The target is a c-type cytochrome from an unclassified Methylobacterium.

Target sequence: MKRVLVALLLSVFGSCLAQAQNLDAIDARKKILKSFGDVTKPVAGILKGEAPFDIAPVKTALATYAEGARKLPDLFPEDSKSGRDTEALPAIWSHKDDVAARFTKLAADSTSALGSITDQASFAATMPKVVAQCGACHKEYRLKK

Starting minibinder: DDDEEFEGIIRLMVDEVARLIRKLRRNGDDDPETRRRIIREIFDAIDTYINLIDLFDEDDDDQ

Here is the predicted structure of the unmutated complex.
Amino acid sequence: MKRVLVALLLSVFGSCLAQAQNLDAIDARKKILKSFGDVTKPVAGILKGEAPFDIAPVKTALATYAEGARKLPDLFPEDSKSGRDTEALPAIWSHKDDVAARFTKLAADSTSALGSITDQASFAATMPKVVAQCGACHKEYRLKK
Amino acid sequence: DDDEEFEGIIRLMVDEVARLIRKLRRNGDDDPETRRRIIREIFDAIDTYINLIDLFDEDDDDQ
């Protein structure tokens, strides 16, 4: 009788642990996406005309986008749909090819912009198209507050 | 107010659209395919700036 009770308790305990296994994927994508937000703030100021053009934060943002966007397609496994107050909408998991394609495009366009942006004119011609991809994806795949 | 916050973005949009309209006047009359492509570029530019404004409006909520 005592061995049966211990076995039942261990089975219940094991089941609870299994349900938590992909919090790491949620934490990883949230960290990357927070870094995108952080590096975008000085760029947003430049785009709004609140600060003068400065290539240093622009290059930092583009490098951050390129690196993070290459990692992000793998950070939406099926068992990461809830937890950690994720703002990812369920539509991601029914449109995984579109989500991956958007991140692949962001990585490619950010890498290209690193090579082409050298001054205020090339920034104004290119950077809006890169940063607007964040908004386009959020419109379809991020919980609105 | 929101109008002041996005005035710079709207000016960037107006400048890009004006550039594309000048491109259309230079290149659009003798080739229907080029004309159609430039018109598409204008709509794509407007969509770009709408998405940019929407993004920066969202970021005010991420305190």

All structures and binding outcomes here are computed predictions, not measurements.

## Round 1

Does the L55Y/D62Q variant bind less well than its parent, the best design so far?

Prediction: No, about as well. The binder's Leu55 rests on target Cys134 and Gly135, and the larger tyrosine also reaches Val131 and His138. Gln62, however, gives up aspartate's salt bridge to target Arg142, so a gain and a loss may cancel.

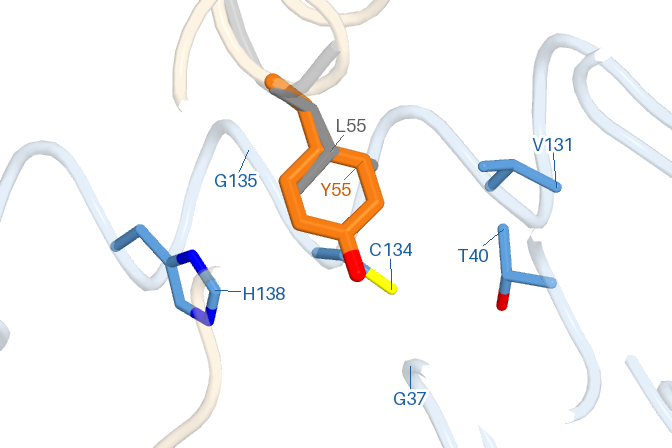
L55Y near target Val131, Cys134, Gly135 and His138, with the old side chain gray, the new one orange and target residues blue. The close-ups each come from a single predicted structure, whose polar contacts are dashed; the text counts only contacts that most of the models share.

## Round 2

Following L12Q/N51M/F56M, how does binding compare with the parent's?

Prediction: It is far weaker. The variant has no reliable docked structure. In the parent, Leu12 and Phe56 meet target Leu47, and Asn51 hydrogen-bonds to target Lys139. Disturbing both kinds of contact may be too much.

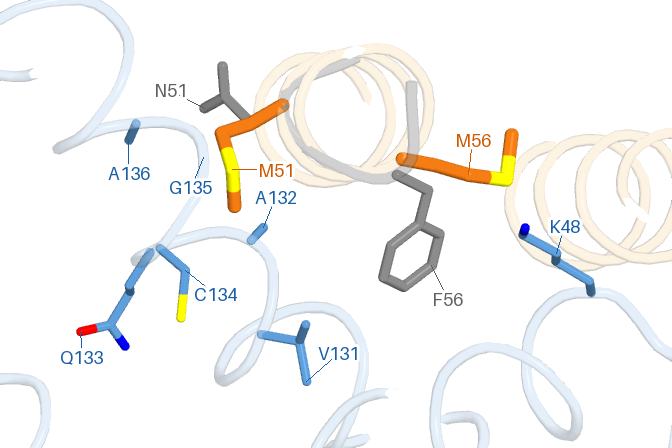
N51M/F56M laid onto the parent's pose, near target Lys48, Ala132 and Ala136.

## Round 3

How does I9D/T48L/L52V change binding?

Prediction: It erodes it badly. The model cannot place this variant with confidence. Asp9 brings charge where isoleucine lay against target Leu47 and Lys48, while the other mutations reshape the binder surface covering target Pro128 and Ala132. Any of them could be responsible.

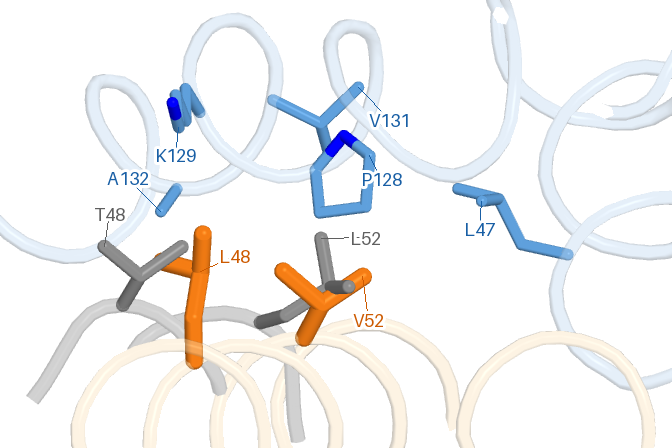
L52V/T48L near target Pro128, Lys129, Val131 and Ala132.

## Round 4

What is the effect of G8I/N51M/E58H on binding?

Prediction: Strongly negative. No dependable pose emerges. Ile8 adds bulk where glycine grazed target Leu47 and Lys48, Met51 cannot reproduce asparagine's hydrogen bond, and His58 lacks the charge that paired glutamate with target Arg142.

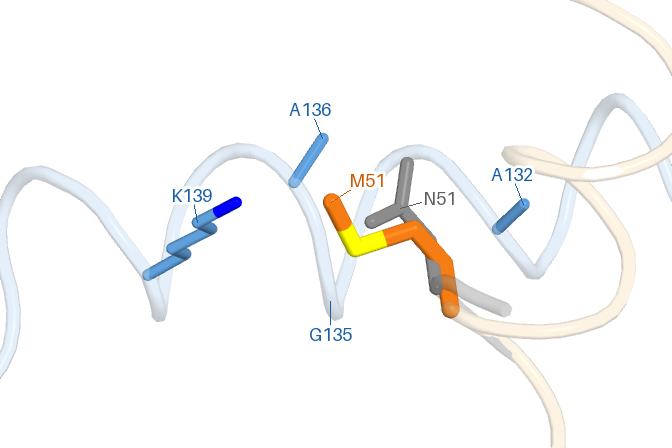
N51M near target Ala132, Gly135, Ala136 and Lys139.

## Round 5

A basic question: what does I9D/L55Y/D62N do to affinity?

Prediction: It reduces it. Tyr55 again spreads across the target, but Asp9 loses isoleucine's packing on target Leu47, and Asn62 leaves Arg142. The binder's Glu5 also loses its salt bridge to target Lys48. Since round 1 tolerates tyrosine at 55 alongside a neutral residue at 62, Asp9 is the likeliest cause.

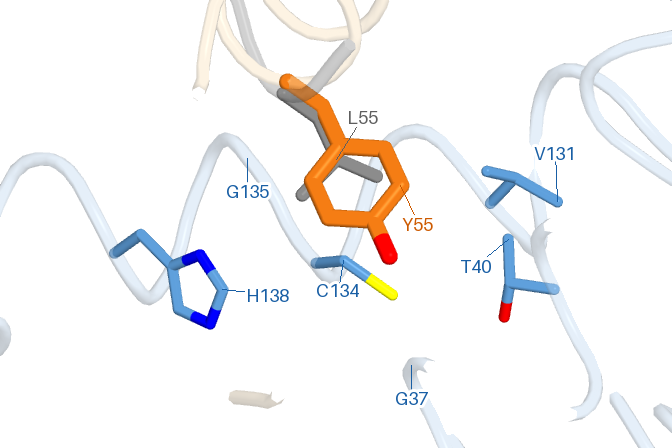
L55Y near target Thr40, Val131, Cys134, Gly135 and His138.

## Round 6

Does the I9Y/N51M/F56L variant bind less well than the parent?

Prediction: Yes, far less well. Its placement is uncertain. Tyr9 and Leu56 change the size of side chains that faced target Leu47 and Lys48. Every variant with Met51 has fared this poorly, which casts suspicion on it, though it never appears alone.

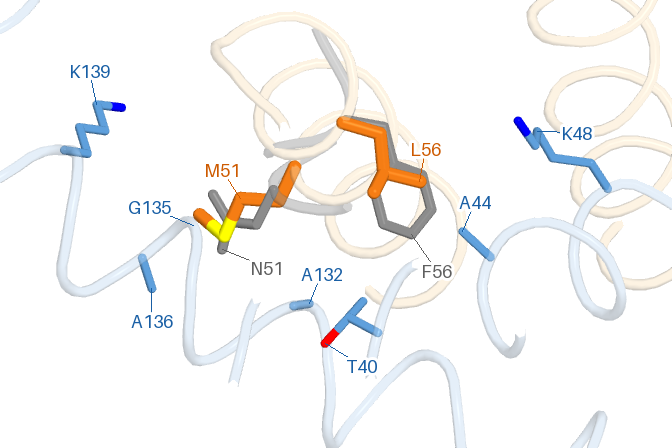
F56L/N51M near target Ala44, Lys48, Ala132 and Lys139.

## Round 7

Following I9W/F56W, how does binding compare with the parent's?

Prediction: It is weaker. The original side chains both lie against target Leu47 and Lys48, and two tryptophans may crowd that patch. Without a trustworthy pose, this remains a guess.

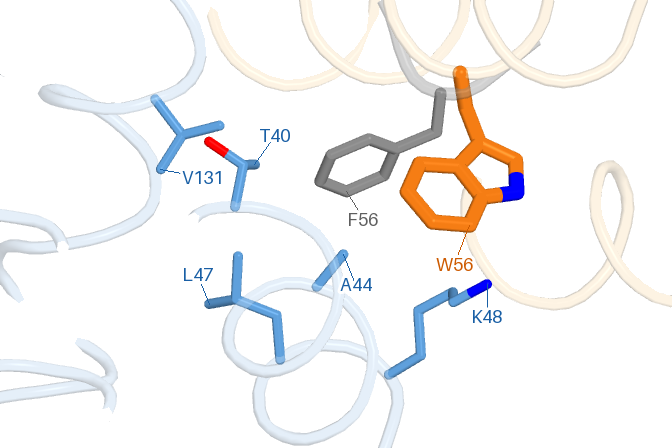
F56W near target Ala44, Leu47, Lys48 and Val131.

## Round 8

Briefly, how does M13F/F56L change binding?

Prediction: It leaves it much as it is. Binder position 13 has no lasting target contact with either residue. Leu56 keeps target Ala44 and Lys48 but gives up Leu47 and Val131, while the binder's Asp60 gains a salt bridge to Lys48. An aromatic ring at 56 appears dispensable.

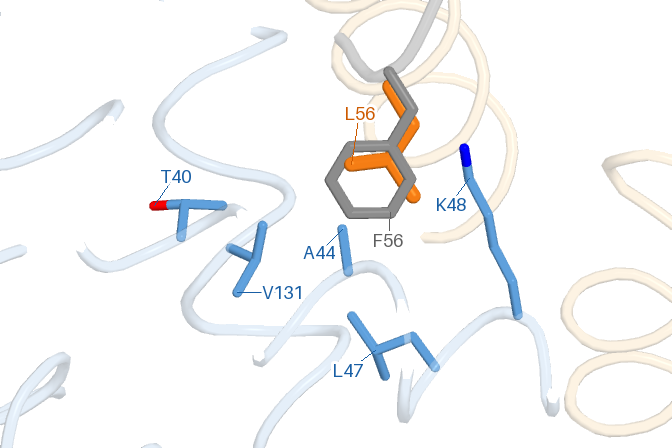
F56L near target Ala44, Leu47, Lys48 and Val131.

## Round 9

What is the effect of L55Y/F56L on binding?

Prediction: Positive. Tyr55 adds target Val131 and His138 to leucine's contacts, while the smaller Leu56 retains only Ala44. The new ring may take over Val131 from the old one, and unlike in round 1, Asp62 is kept. Neither mutation is tested alone, and both carry forward in the new parent.

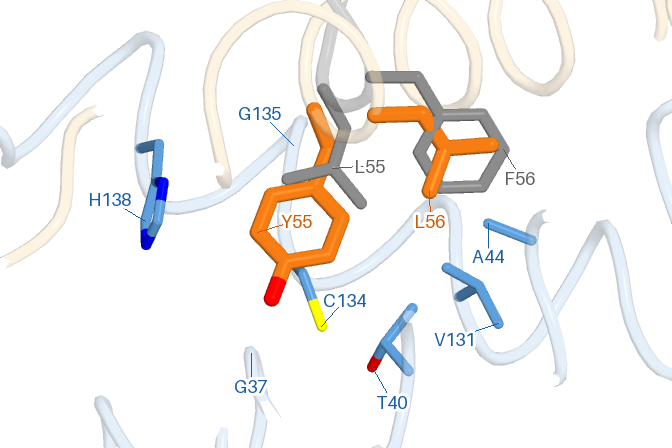
L55Y/F56L near target Ala44, Val131, Cys134, Gly135 and His138.

## Round 10

What does I9V/G28A do to affinity?

Prediction: It leaves it about the same. Valine, branched and nonpolar like isoleucine, still lies against target Leu47 and Lys48. Binder position 28 makes no steady contact before or after. The parent stands.

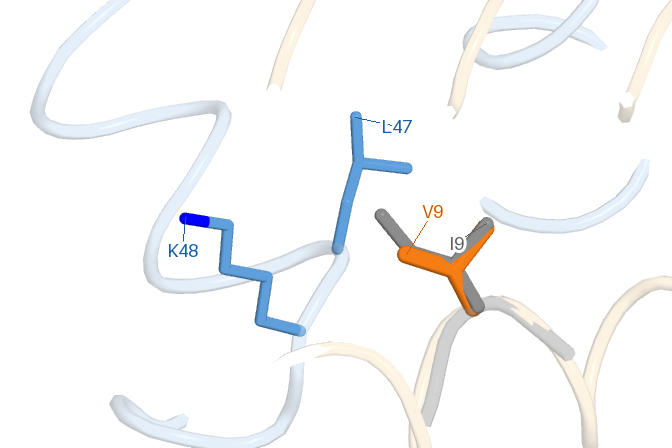
I9V near target Leu47 and Lys48.

## Round 11

Does the Y49F/E58N/D61E variant bind less well than the parent?

Prediction: Yes, much less well. Phe49 preserves tyrosine's packing on target Pro128, and Glu61 only brushes target Lys145. Shorter, uncharged Asn58 loses both the hydrogen bond to target His138 and the salt bridge to Arg142, the most plausible explanation.

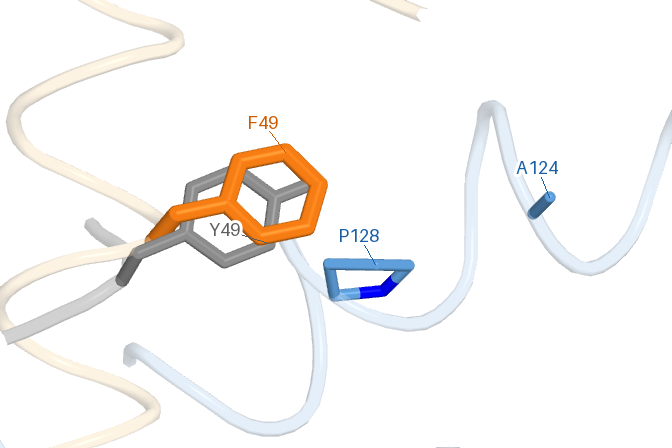
Y49F near target Ala124 and Pro128.

## Round 12

Following E5K/D47E/D59L, how does binding compare with the parent's?

Prediction: It is stronger. Asp59 scarcely reached the target, whereas leucine settles on target Gly37 and Thr40, and the binder's Tyr55 gains Thr40 too. Lys5 forfeits the salt bridge to target Lys48, and binder residue 47 still only skims Lys139. The added nonpolar packing is the probable benefit, though it is not isolated. All three mutations join the parent.

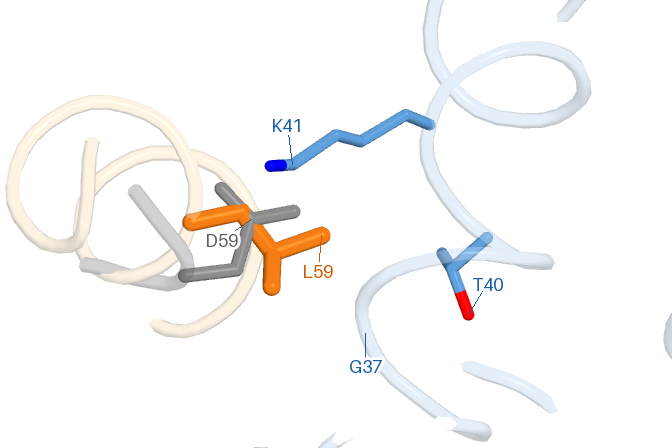
D59L near target Gly37, Thr40 and Lys41.

## Round 13

How does F6Q/L12V/E58N change binding?

Prediction: It erodes it severely. Gln6 loses phenylalanine's contact with target Lys48, although Val12 settles against target Ala124. Asn58 again abandons target His138 and Arg142, and as in round 11, the binder's Asn51 slips off Ala132. The repetition suggests that Glu58 is an anchor.

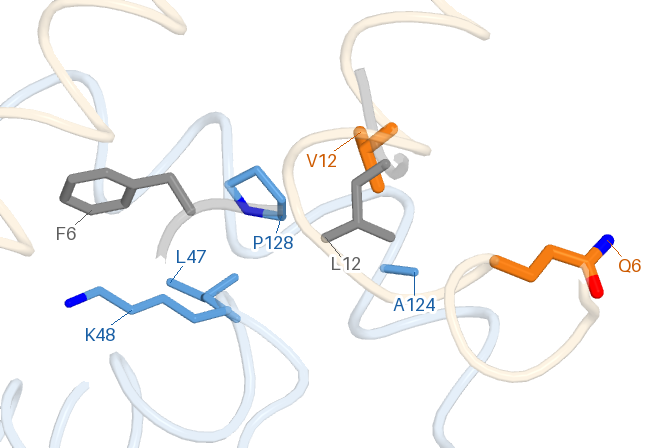
L12V/F6Q near target Leu47, Lys48, Ala124 and Pro128.

## Round 14

What is the effect of E7A/I10F/T48V on binding?

Prediction: Roughly neutral. Binder positions 7 and 10 stay clear of the target. Val48, similar in shape to threonine, keeps target Lys129 and Ala132 and adds Pro128, so the hydroxyl seems unnecessary. The parent is retained.

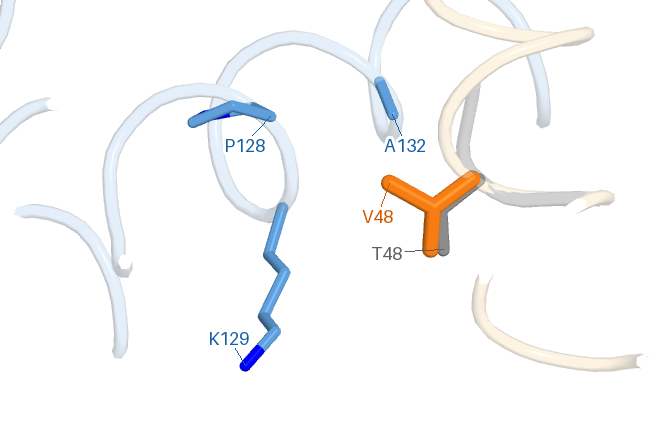
T48V near target Pro128, Lys129 and Ala132.

## Round 15

What does L56K/E58K do to affinity?

Prediction: It reduces it sharply. No convincing complex forms in the model. Lys56 replaces a leucine lying against target Ala44 and Lys48, and Lys58 reverses the charge facing target Arg142. Repulsion is plausible at both sites.

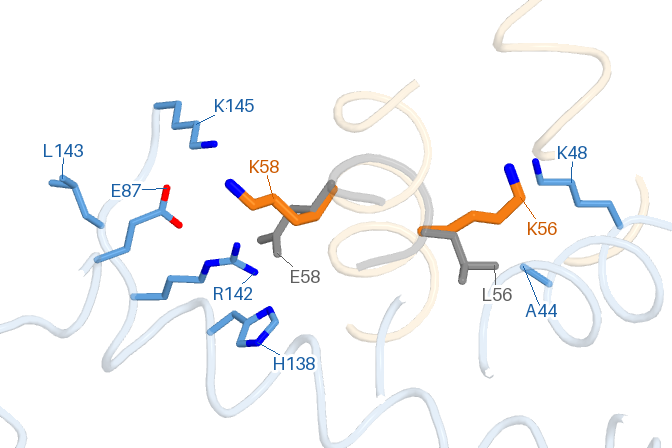
L56K/E58K near target Ala44, Lys48, His138 and Arg142.

## Round 16

Does the I9V/I10F variant bind less well than the parent?

Prediction: No, about as well. Val9 maintains the packing on target Leu47 and Lys48, and Phe10 stays off the interface. New backbone hydrogen bonds join the binder's Val9 to Leu47 and its Gly8 to Lys48, but bring no clear benefit, so neither mutation is kept.

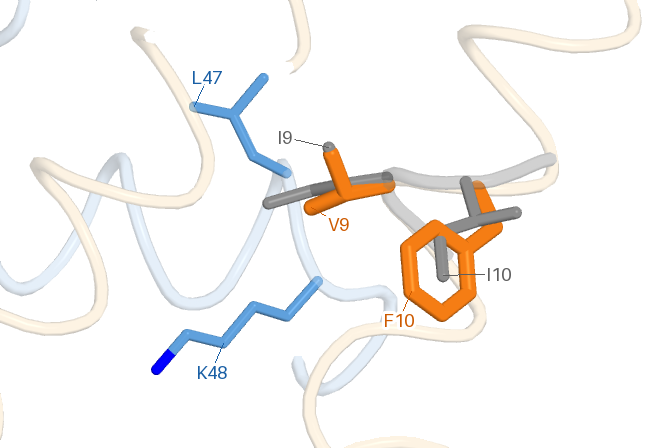
I9V/I10F with target Leu47 and Lys48.

## Round 17

Following F6L/L12F/D62E, how does binding compare with the parent's?

Prediction: It is weaker. Phe12 gains packing on target Leu47, Phe123 and Ala124, and Glu62 preserves the Arg142 salt bridge. But Leu6 loses target Lys48, the binder's Ile9 loses Leu47, and its Lys5 approaches the like-charged Lys48. These shifts may outweigh the extra packing.

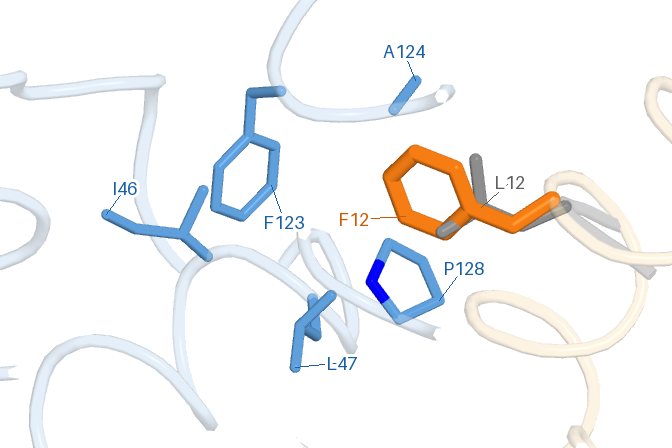
L12F near target Leu47, Phe123 and Ala124.

## Round 18

Briefly, how does I9V/E16D change binding?

Prediction: It leaves it essentially as it is. Val9 again holds target Leu47 and Lys48, with the backbone hydrogen bond to Leu47. Asp16, like the glutamate it replaces, only grazes target Lys129. The parent stays.

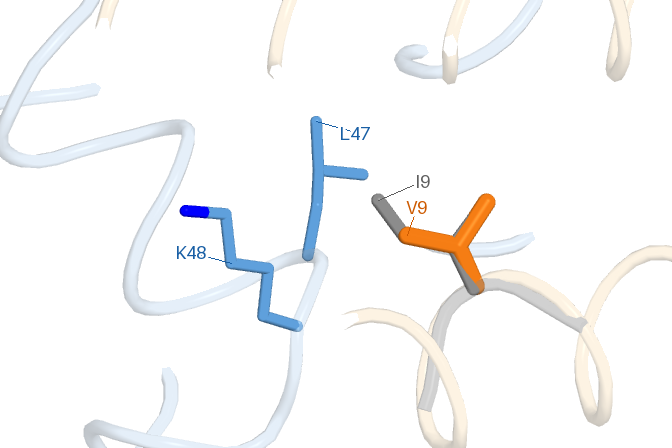
I9V beside target Leu47 and Lys48.

## Round 19

What is the effect of I9M/Y55F on binding?

Prediction: Negative. Both new side chains touch the same target residues as the old ones, so the contacts do not explain the decline. Methionine's flexibility or the loss of tyrosine's hydroxyl could matter.

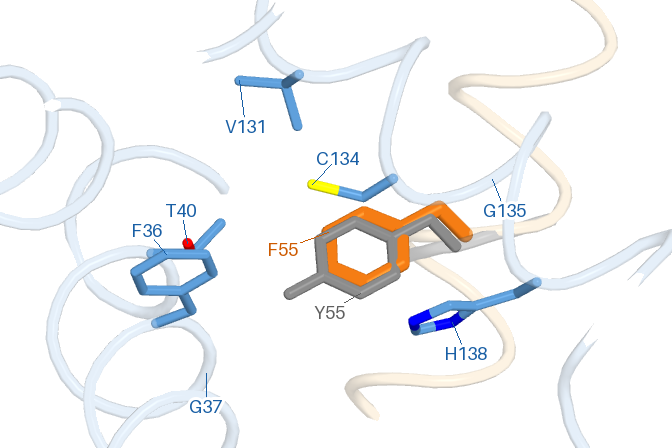
Y55F near target Thr40, Val131, Cys134, Gly135 and His138.

## What does this target want from a binder?

The best design comes from round 12. It carries E5K/D47E/L55Y/F56L/D59L, has a confidently modelled interface, and is predicted to bind far better than the start.

Final minibinder: DDDEKFEGIIRLMVDEVARLIRKLRRNGDDDPETRRRIIREIFDAIETYINLIDYLDELDDDQ

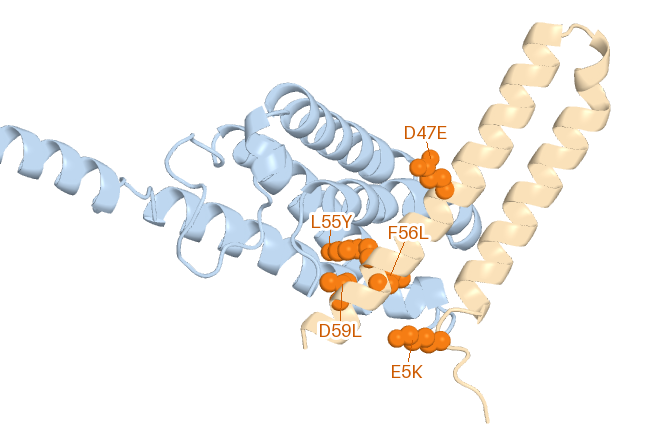
The final complex, with the target pale blue, the binder pale orange and side chains that differ from the start as orange spheres.

The predictions favor a largely nonpolar face on the binder's second helix. Tyr55 spans target Thr40, Val131, Cys134, Gly135 and His138, supported by Leu56 on target Ala44 and Leu59 on target Gly37 and Thr40. The binder's Tyr49, Asn51, Leu52 and a threonine or valine at 48 cover the target stretch from Pro128 to Ala136. Near target Leu47 and Lys48, the favored binder residues are isoleucine or valine at 9 and phenylalanine at 6.

Acidic side chains complete the interface. The binder's Glu58 engages target His138 and Arg142, and every variant replacing it is predicted to bind far worse. Asp62 also pairs with Arg142, and Asp60 with target Lys48.

The predictions argue against losing Glu58, and against methionine at 51, aspartate or large aromatics at 9, and lysine or tryptophan at 56. Because mutations always come in groups, these warnings about individual positions are inferences.